User: A leucine in a helix near the target's C-terminus stands out at this site, ringed by hydrophobic side chains from my nanobody. The target is an enamine/imine deaminase from Marinomonas.

Target sequence: MLHSIETKLAPSESEICSQAIKSGSWVFLSGQIPLLVESNTLLDGSIEEQTAQVFRNLENIAKASGGSLSDVVKLTIYLKNMANLAEFNREMVKHFQDPLPARAVISVAALPMNAELEVEAIMMIADPAWALAVT

Starting nanobody: QLQLVESGGGLVQPGGSLRLSCEASGFISNIIVTAWYRQAPGKQRELVAFIGLWGEKNYADSVKGRFTISRDNAKNTVYLQMNSLRPEDTAIYYCAKATNLRFPNFELYWGKGTPVTVSS

The predicted pose of the binder on its target:
Amino acid sequence: MLHSIETKLAPSESEICSQAIKSGSWVFLSGQIPLLVESNTLLDGSIEEQTAQVFRNLENIAKASGGSLSDVVKLTIYLKNMANLAEFNREMVKHFQDPLPARAVISVAALPMNAELEVEAIMMIADPAWALAVT
Amino acid sequence: QLQLVESGGGLVQPGGSLRLSCEASGFISNIIVTAWYRQAPGKQRELVAFIGLWGEKNYADSVKGRFTISRDNAKNTVYLQMNSLRPEDTAIYYCAKATNLRFPNFELYWGKGTPVTVSS
Repeated sequence: MLHSIETKLAPSESEICSQAIKSGSWVFLSGQIPLLVESNTLLDGSIEEQTAQVFRNLENIAKASGGSLSDVVKLTIYLKNMANLAEFNREMVKHFQDPLPARAVISVAALPMNAELEVEAIMMIADPAWALAVT
Repeated sequence: QLQLVESGGGLVQPGGSLRLSCEASGFISNIIVTAWYRQAPGKQRELVAFIGLWGEKNYADSVKGRFTISRDNAKNTVYLQMNSLRPEDTAIYYCAKATNLRFPNFELYWGKGTPVTVSS
């Protein structure tokens, strides 16, 4: 059964897509740009500051799913400019512990709202039936 | 720390009803499931019912159609409505909650239990 994840603590386009979808132990998080919840505008800052905002948005969605960023197993990173990768990496590593998630980094021509970066994630969290069975 | 308090147990005649409550207090984050277990004298603890974070419900075969699990998020309380009670339902009923840690890890918290006796 699919469960739609929703939180007011992250940007939402609920008429178009879910912030995340859970199926069994898998959670698929919608791609996040460095959007500020209150103003619904992109954060104006360094690539590191924009990256921090993207992971803040993902963290809030992850928590609404019953997990956290530590449950992320795969990241896909979209950058308008690959020259920004070093700054992205410096911030990204602050949000994860070993083992780090698998990832792909892709250069793109454009992103929504002319953003400089977007990140999508896949998580695994314990399914209720599974968690109770292994105890 | 997360604390669980069960209530609503007691003595009831066969065919009667009881509603158990499990109230959670303290640090209540990352709960993925709430379950009711029971343990009869001389038997192993068994799962009775559970309710997941998104309202998904499951029941042991022995209680299907008689027991209903539900949740009131405003009160941080999970209920077990027990109807058509039988002597075989006599047990100490325990509330348990699983909290997610870093996958595949989780932590299980238990209440102290509430006794239910079904006898004529």

How do the two fit together?

Reply: The structures and outcomes here all come from a computational model, so they are plausible predictions that no measurement has confirmed. Numbering runs sequentially along each chain and follows no antibody scheme.

That leucine is the target's L132, and it meets the binder's V33, A35, L47 and F50. The binder's CDR3 reaches the same helix through P104 and F106, while its N100 and R102 hydrogen-bond to a polar patch around the target's S70 and D71. In CDR2, W54 lies against residues near the target's N-terminus.

User: What happens with I32V, in the binder's CDR1?

Reply: Predicted affinity falls, and the starting design remains the baseline against which mutants are judged. I32 rests against the target's G66 and A126, whereas the valine mutant cannot be placed reliably. Valine is only one carbon smaller, but such small partners may need the full reach of isoleucine.

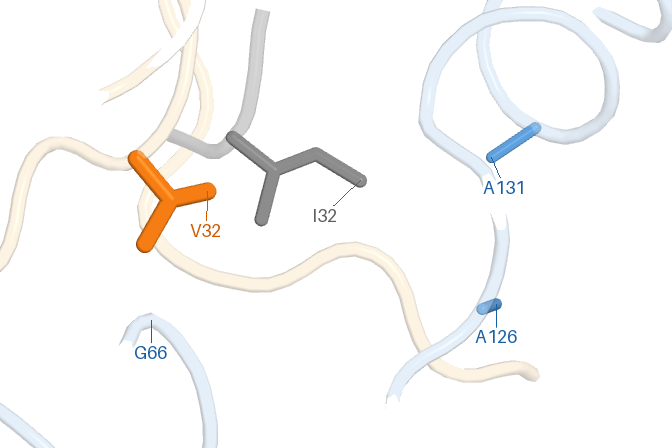
I32V is shown with the old side chain in gray, the new one in orange, and target residues G66, A126 and A131 in blue. Dashes in these pictures mark polar contacts in a single prediction; the discussion ignores those that don't recur across predictions.

User: And W54N, in CDR2?

Reply: This mutant underperforms in silico. The tryptophan spreads across the target's H3, I5, K22 and S65, and with asparagine no dependable binding arrangement emerges. A small polar amide probably cannot cover a surface that suits a broad aromatic ring.

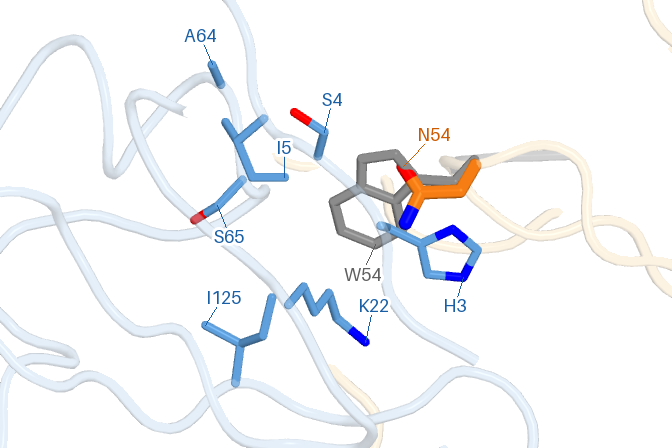
W54N is laid onto the earlier design's pose, near target residues H3, I5, K22 and S65.

User: How does F106D, in CDR3, fare?

Reply: It is disfavored by the calculation. F106 lies against W130, A131 and V134 of the target's helix, while the mutant's position on the target is uncertain. Aspartate is costly to strip of water, and these nonpolar neighbors would probably offer its charge little in return.

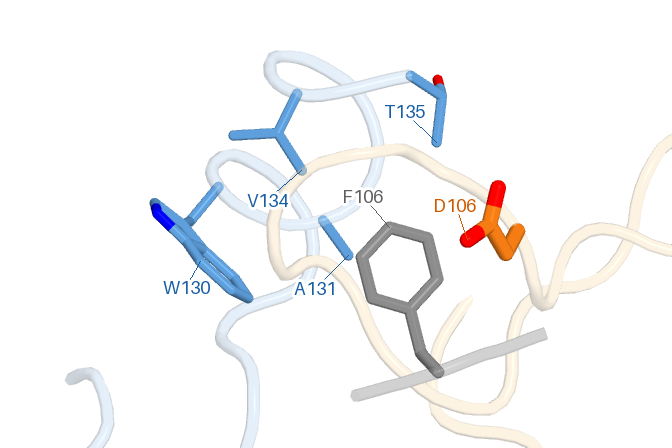
F106D is overlaid on the earlier design's pose, with target residues W130, A131, V134 and T135.

User: What about V33A/N100H, changing CDR1 and CDR3 together?

Reply: Predicted affinity is about the same, so the baseline stands. Alanine keeps valine's contact with the target's P128 but no longer reaches L132. Histidine preserves asparagine's hydrogen bond to the target's D71 and also presses against D71 and I125. Nearby, the binder's R102 loses its bond to the backbone of target Q97, and its F103 leaves target A126. The pair alone cannot show whether both mutations are neutral or whether they cancel.

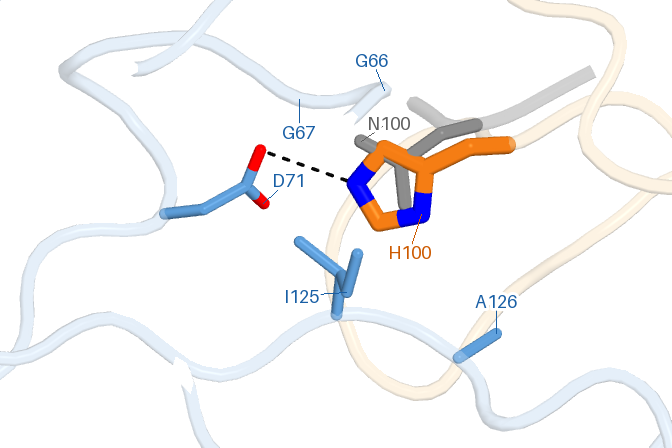
The N100H mutation appears beside target residues D71, I125 and A126.

User: What does V33A do alone?

Reply: It is computed to be favorable and becomes the baseline. Again, position 33 keeps the target's P128 and gives up L132. Elsewhere, the binder's Y37 gains contact with target T135, its F103 meets target S25, and its N100 hydrogen-bonds to the backbone of target A126. The smaller side chain may let the surfaces settle together. This also suggests that N100H offset the benefit in the double mutant.

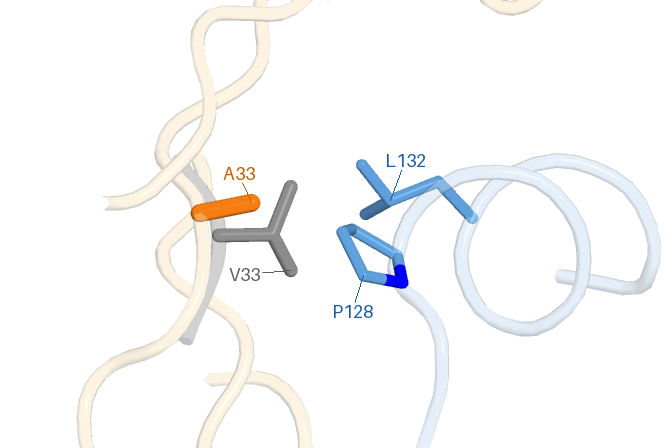
V33A is shown with target residues P128 and L132.

User: With A33 in place, how does F106V compare?

Reply: The modelled interaction is essentially unchanged, and F106 stays. Valine retains the target's A131 but lets go of W130 and V134. At the target's T135, the binder's Y37 swaps a nonpolar contact for a hydrogen bond, and its W110 loses touch. Set beside aspartate, this suggests that hydrophobic character matters more at position 106 than a ring does.

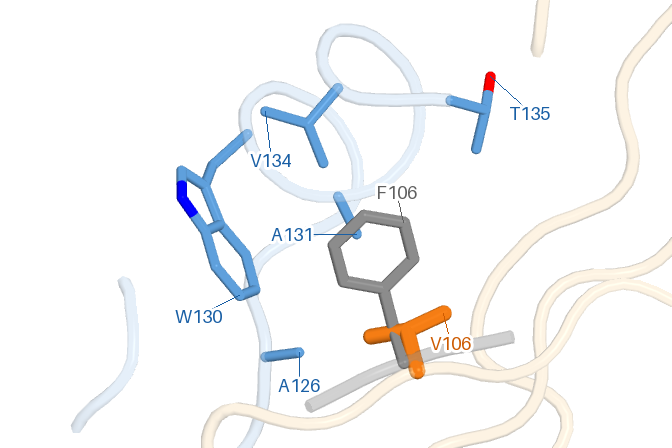
F106V is drawn near target residues W130, A131 and V134.

User: What comes of G52S/T99R, in CDR2 and CDR3?

Reply: Predicted affinity rises, and both mutations join the baseline. Neither original residue has a steady target contact. The new serine only grazes the target's P128, and the arginine finds no lasting partner. The gains lie elsewhere: the binder's N30 meets target G66, and its W54 extends to target I125 and P128. An adjustment of the loops is plausible, but neither mutation can be credited separately.

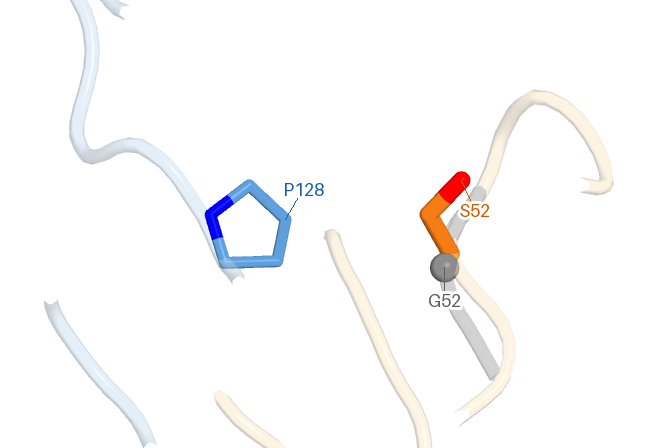
The G52S mutation is shown next to target residue P128.

User: How about N100Q?

Reply: The modelled interaction gets weaker. Like asparagine, glutamine hydrogen-bonds to the target's D71 and A126 backbone and touches I125, and it also leans against D71. However, the binder's N30 loses target G66, and its Y37 and W110 stop resting against target T135, although Y37 gains a hydrogen bond there. Fitting a longer side chain between the same partners may displace the binder a little.

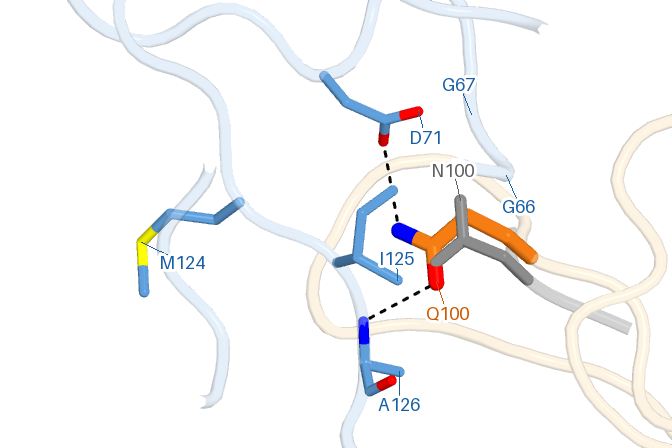
N100Q appears among target residues D71, M124, I125 and A126.

User: And N100H by itself, on this baseline?

Reply: It is computed to be unfavorable. Histidine keeps the hydrogen bonds to the target's D71 and A126, and its ring lies against both as well as I125. Meanwhile, the binder's R102 loses its bond to the backbone of target P99. As in the earlier double mutant, extra bulk here seems to disturb the nearby arginine.

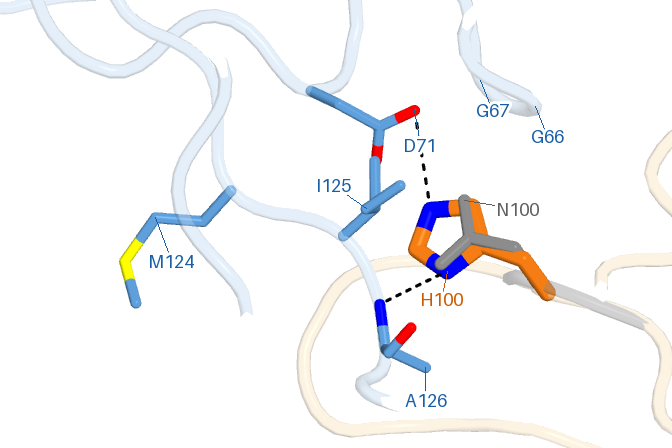
N100H is shown with target residues G66, D71, I125 and A126.

User: What does L108F do, toward the end of CDR3?

Reply: Predicted affinity falls sharply. Leucine touches the target's T135, and phenylalanine reaches both T135 and L132. In exchange, the binder's L47 loses target L132 and its F50 loses target P128. The rigid ring may nudge the helix out of its seat against those residues.

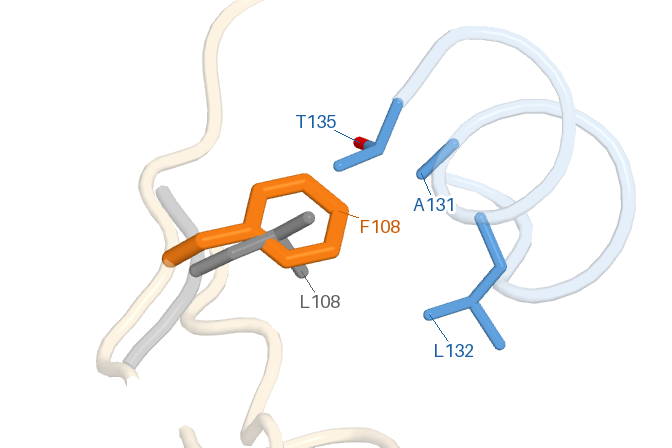
L108F is drawn beside target residues A131, L132 and T135.

User: What about A98L, at the start of that loop?

Reply: This mutant outperforms the baseline in silico and replaces it. Alanine only brushes the target's L132, whereas leucine fits against P128, A131 and L132. It probably fills a hydrophobic gap along the helix, which appears to outweigh the lost contact between the binder's F106 and the target's V134.

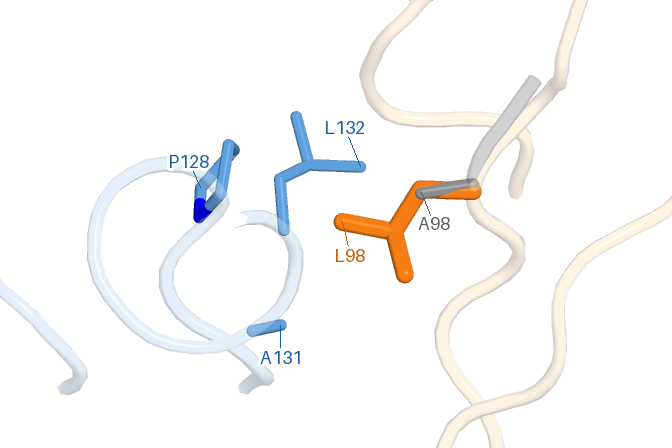
A98L is shown with target residues P128, A131 and L132.

User: Does L101I, also in CDR3, change anything?

Reply: The calculation is indifferent to it, so L101 stays. Leucine skims the target's D71, and isoleucine skims both S70 and D71. The binder's R102 shifts its nonpolar contact from target P99 to S70. With so little direct involvement, position 101 seems to accept either shape.

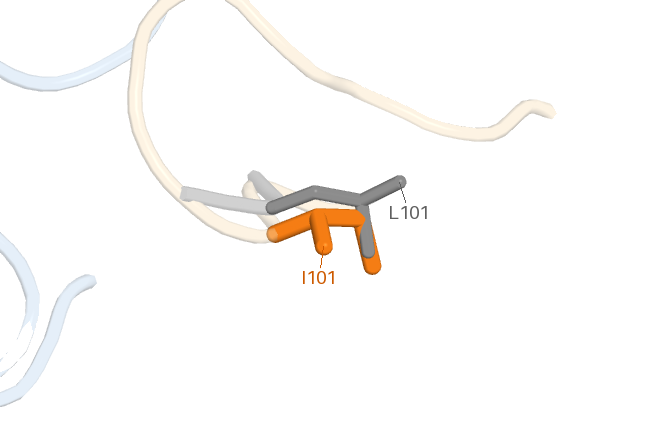
L101I is shown with no target residue close enough to be drawn.

User: How does N100Y turn out?

Reply: It is strongly disfavored by the calculation. Tyrosine still hydrogen-bonds to the target's D71 and lies against D71, I125 and A126, but asparagine's bond to the A126 backbone is gone. The binder's R102 also loses its bond to target P99, and its N30 leaves target G66. New contacts from the binder's F106 to target V134 and T135 do not compensate. The ring is probably too large for this polar niche.

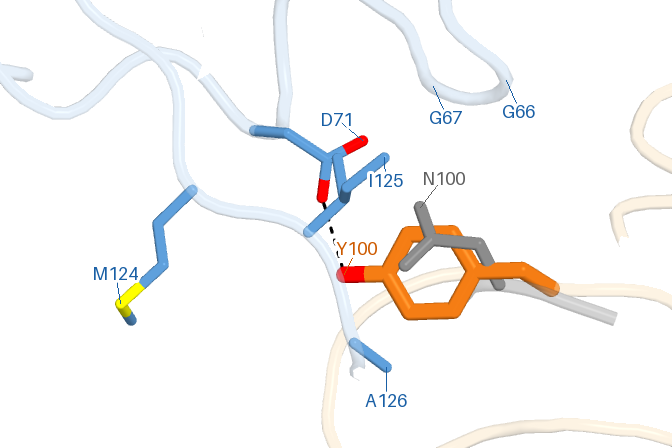
N100Y appears near target residues G66, D71, I125 and A126.

User: What is the effect of L108M?

Reply: Predicted affinity holds about level, and leucine is retained. Methionine keeps the target's T135 and adds L132, while the binder's R45 gains a hydrogen bond to the T135 backbone. A flexible chain may fit where phenylalanine's ring is awkward, though the added contacts bring no clear benefit.

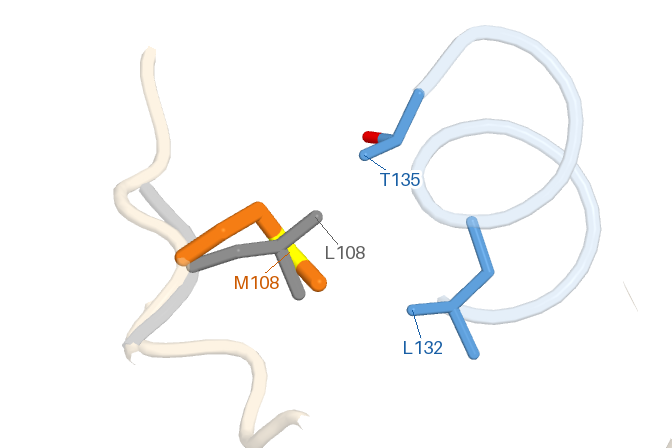
L108M is drawn with target residues L132 and T135.

User: And F50L, in CDR2?

Reply: That mutant underperforms in silico. Phenylalanine spans the target's P128, A129 and L132, but leucine reaches only L132. The binder's S52 moves against target P128, yet its Y37 and W110 lose target T135 and its F103 loses target S25. The flat aromatic face seems to support the start of the helix in a way that leucine cannot.

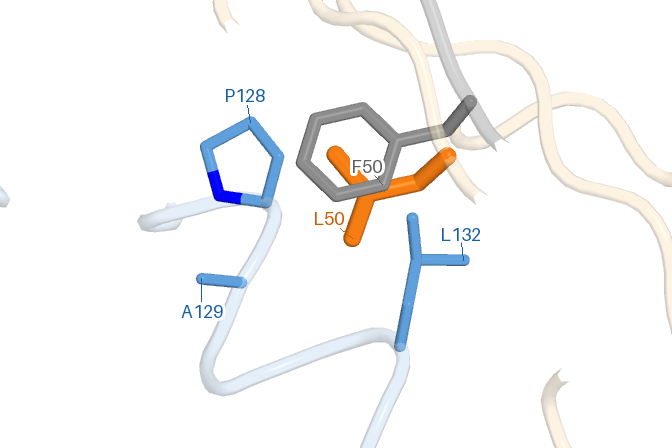
F50L is shown beside target residues P128, A129 and L132.

User: How does L108F behave now that the binder carries L98?

Reply: The modelled interaction gets weaker, though the drop is less steep than before. Phenylalanine again adds the target's L132 to the T135 contact. This time the binder's F106 gains target A126 and its F103 loses target S25. The side effects differ between the two backgrounds, so no single lost contact explains both results, but a poor fit of the ring remains a reasonable inference.

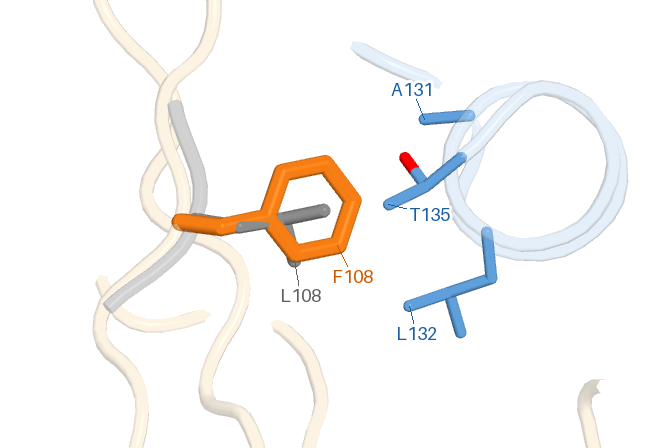
L108F appears with target residues A131, L132 and T135.

User: What happens with L98P/N100S, both in CDR3?

Reply: The pair is computed to be highly unfavorable, and no trustworthy placement emerges. In the baseline, L98 covers the target's P128, A131 and L132, while N100 bridges the target's D71 and A126 backbone. Proline restricts the backbone and removes its amide hydrogen, and serine may be too short to make that bridge. Either mutation, or both, could be responsible.

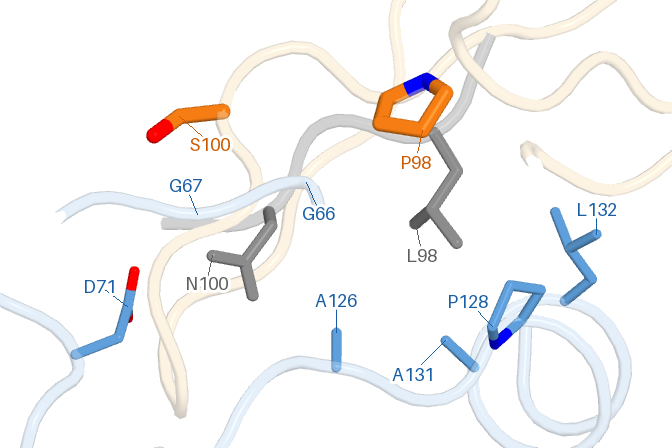
L98P/N100S is laid onto the earlier design's pose, near target residues D71, A126, P128, A131 and L132.

User: What about F106Y?

Reply: Predicted affinity hardly moves, and the baseline is kept. In this background, phenylalanine contacts only the target's A131, while tyrosine also reaches A126 and W130. Against that, the binder's R102 no longer rests on target P99, and its F103 leaves target S25. The hydroxyl appears to be tolerated, with gains and losses perhaps balancing.

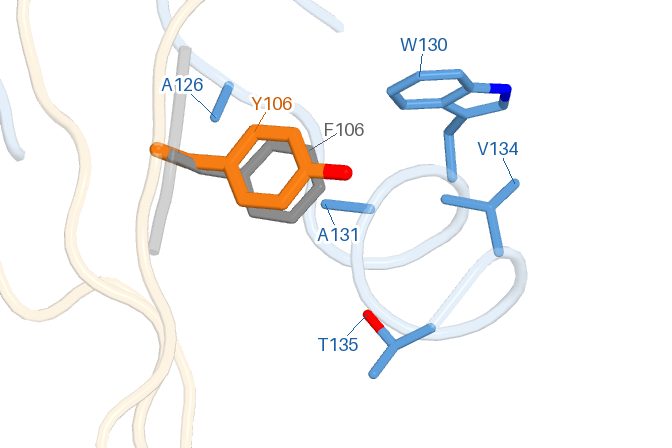
F106Y is shown near target residues A126, W130 and A131.

User: Which design comes out best overall?

Reply: It is the one carrying V33A/G52S/A98L/T99R. It outperforms the starting design in silico by a wide margin, and its interface is predicted with confidence.

Final nanobody: QLQLVESGGGLVQPGGSLRLSCEASGFISNIIATAWYRQAPGKQRELVAFISLWGEKNYADSVKGRFTISRDNAKNTVYLQMNSLRPEDTAIYYCAKLRNLRFPNFELYWGKGTPVTVSS

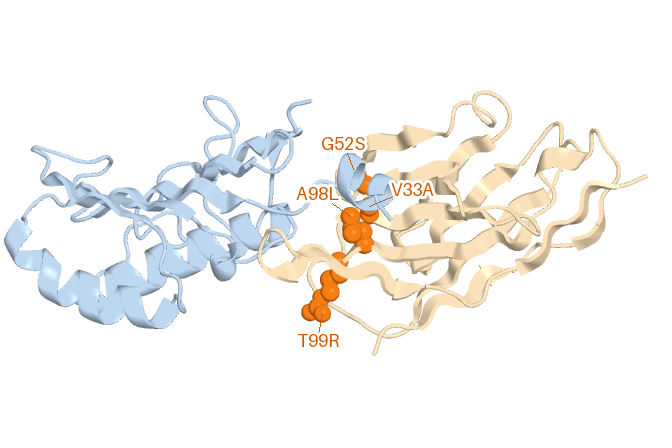
The whole final complex is shown with the target in pale blue, the binder in pale orange, and the side chains that differ from the start as orange spheres.

User: So what does this target want from a binder?

Reply: The predictions favor a closely fitted hydrophobic cradle for the target's helix, especially P128 and L132. On the binder, that means an aromatic ring at 50, leucine at 98 and a small alanine at 33, supported by A35, Y37 and L47. Beside the cradle, they favor isoleucine at 32 against the target's G66 and A126, and a broad tryptophan at 54 over the target's H3, I5 and K22. The binder's S52 and R99 are favored as a pair, probably through indirect effects.

At the polar patch, the preferred residue is a compact asparagine at binder position 100, linking the target's D71 and A126 backbone. Alongside it, the binder's R102 bonds to the target's backbone, and its F103 covers target S25, M124 and I125.

There is latitude at binder position 101 for leucine or isoleucine, at 106 for phenylalanine, valine or tyrosine, and at 108 for leucine or methionine. The predictions argue against shrinking 32, 50 or 54, enlarging 100, placing aspartate at 106 or phenylalanine at 108, and combining proline at 98 with serine at 100. A side chain that touches more of the target is not necessarily favored, so each mutation is best judged by its effect on the whole interface.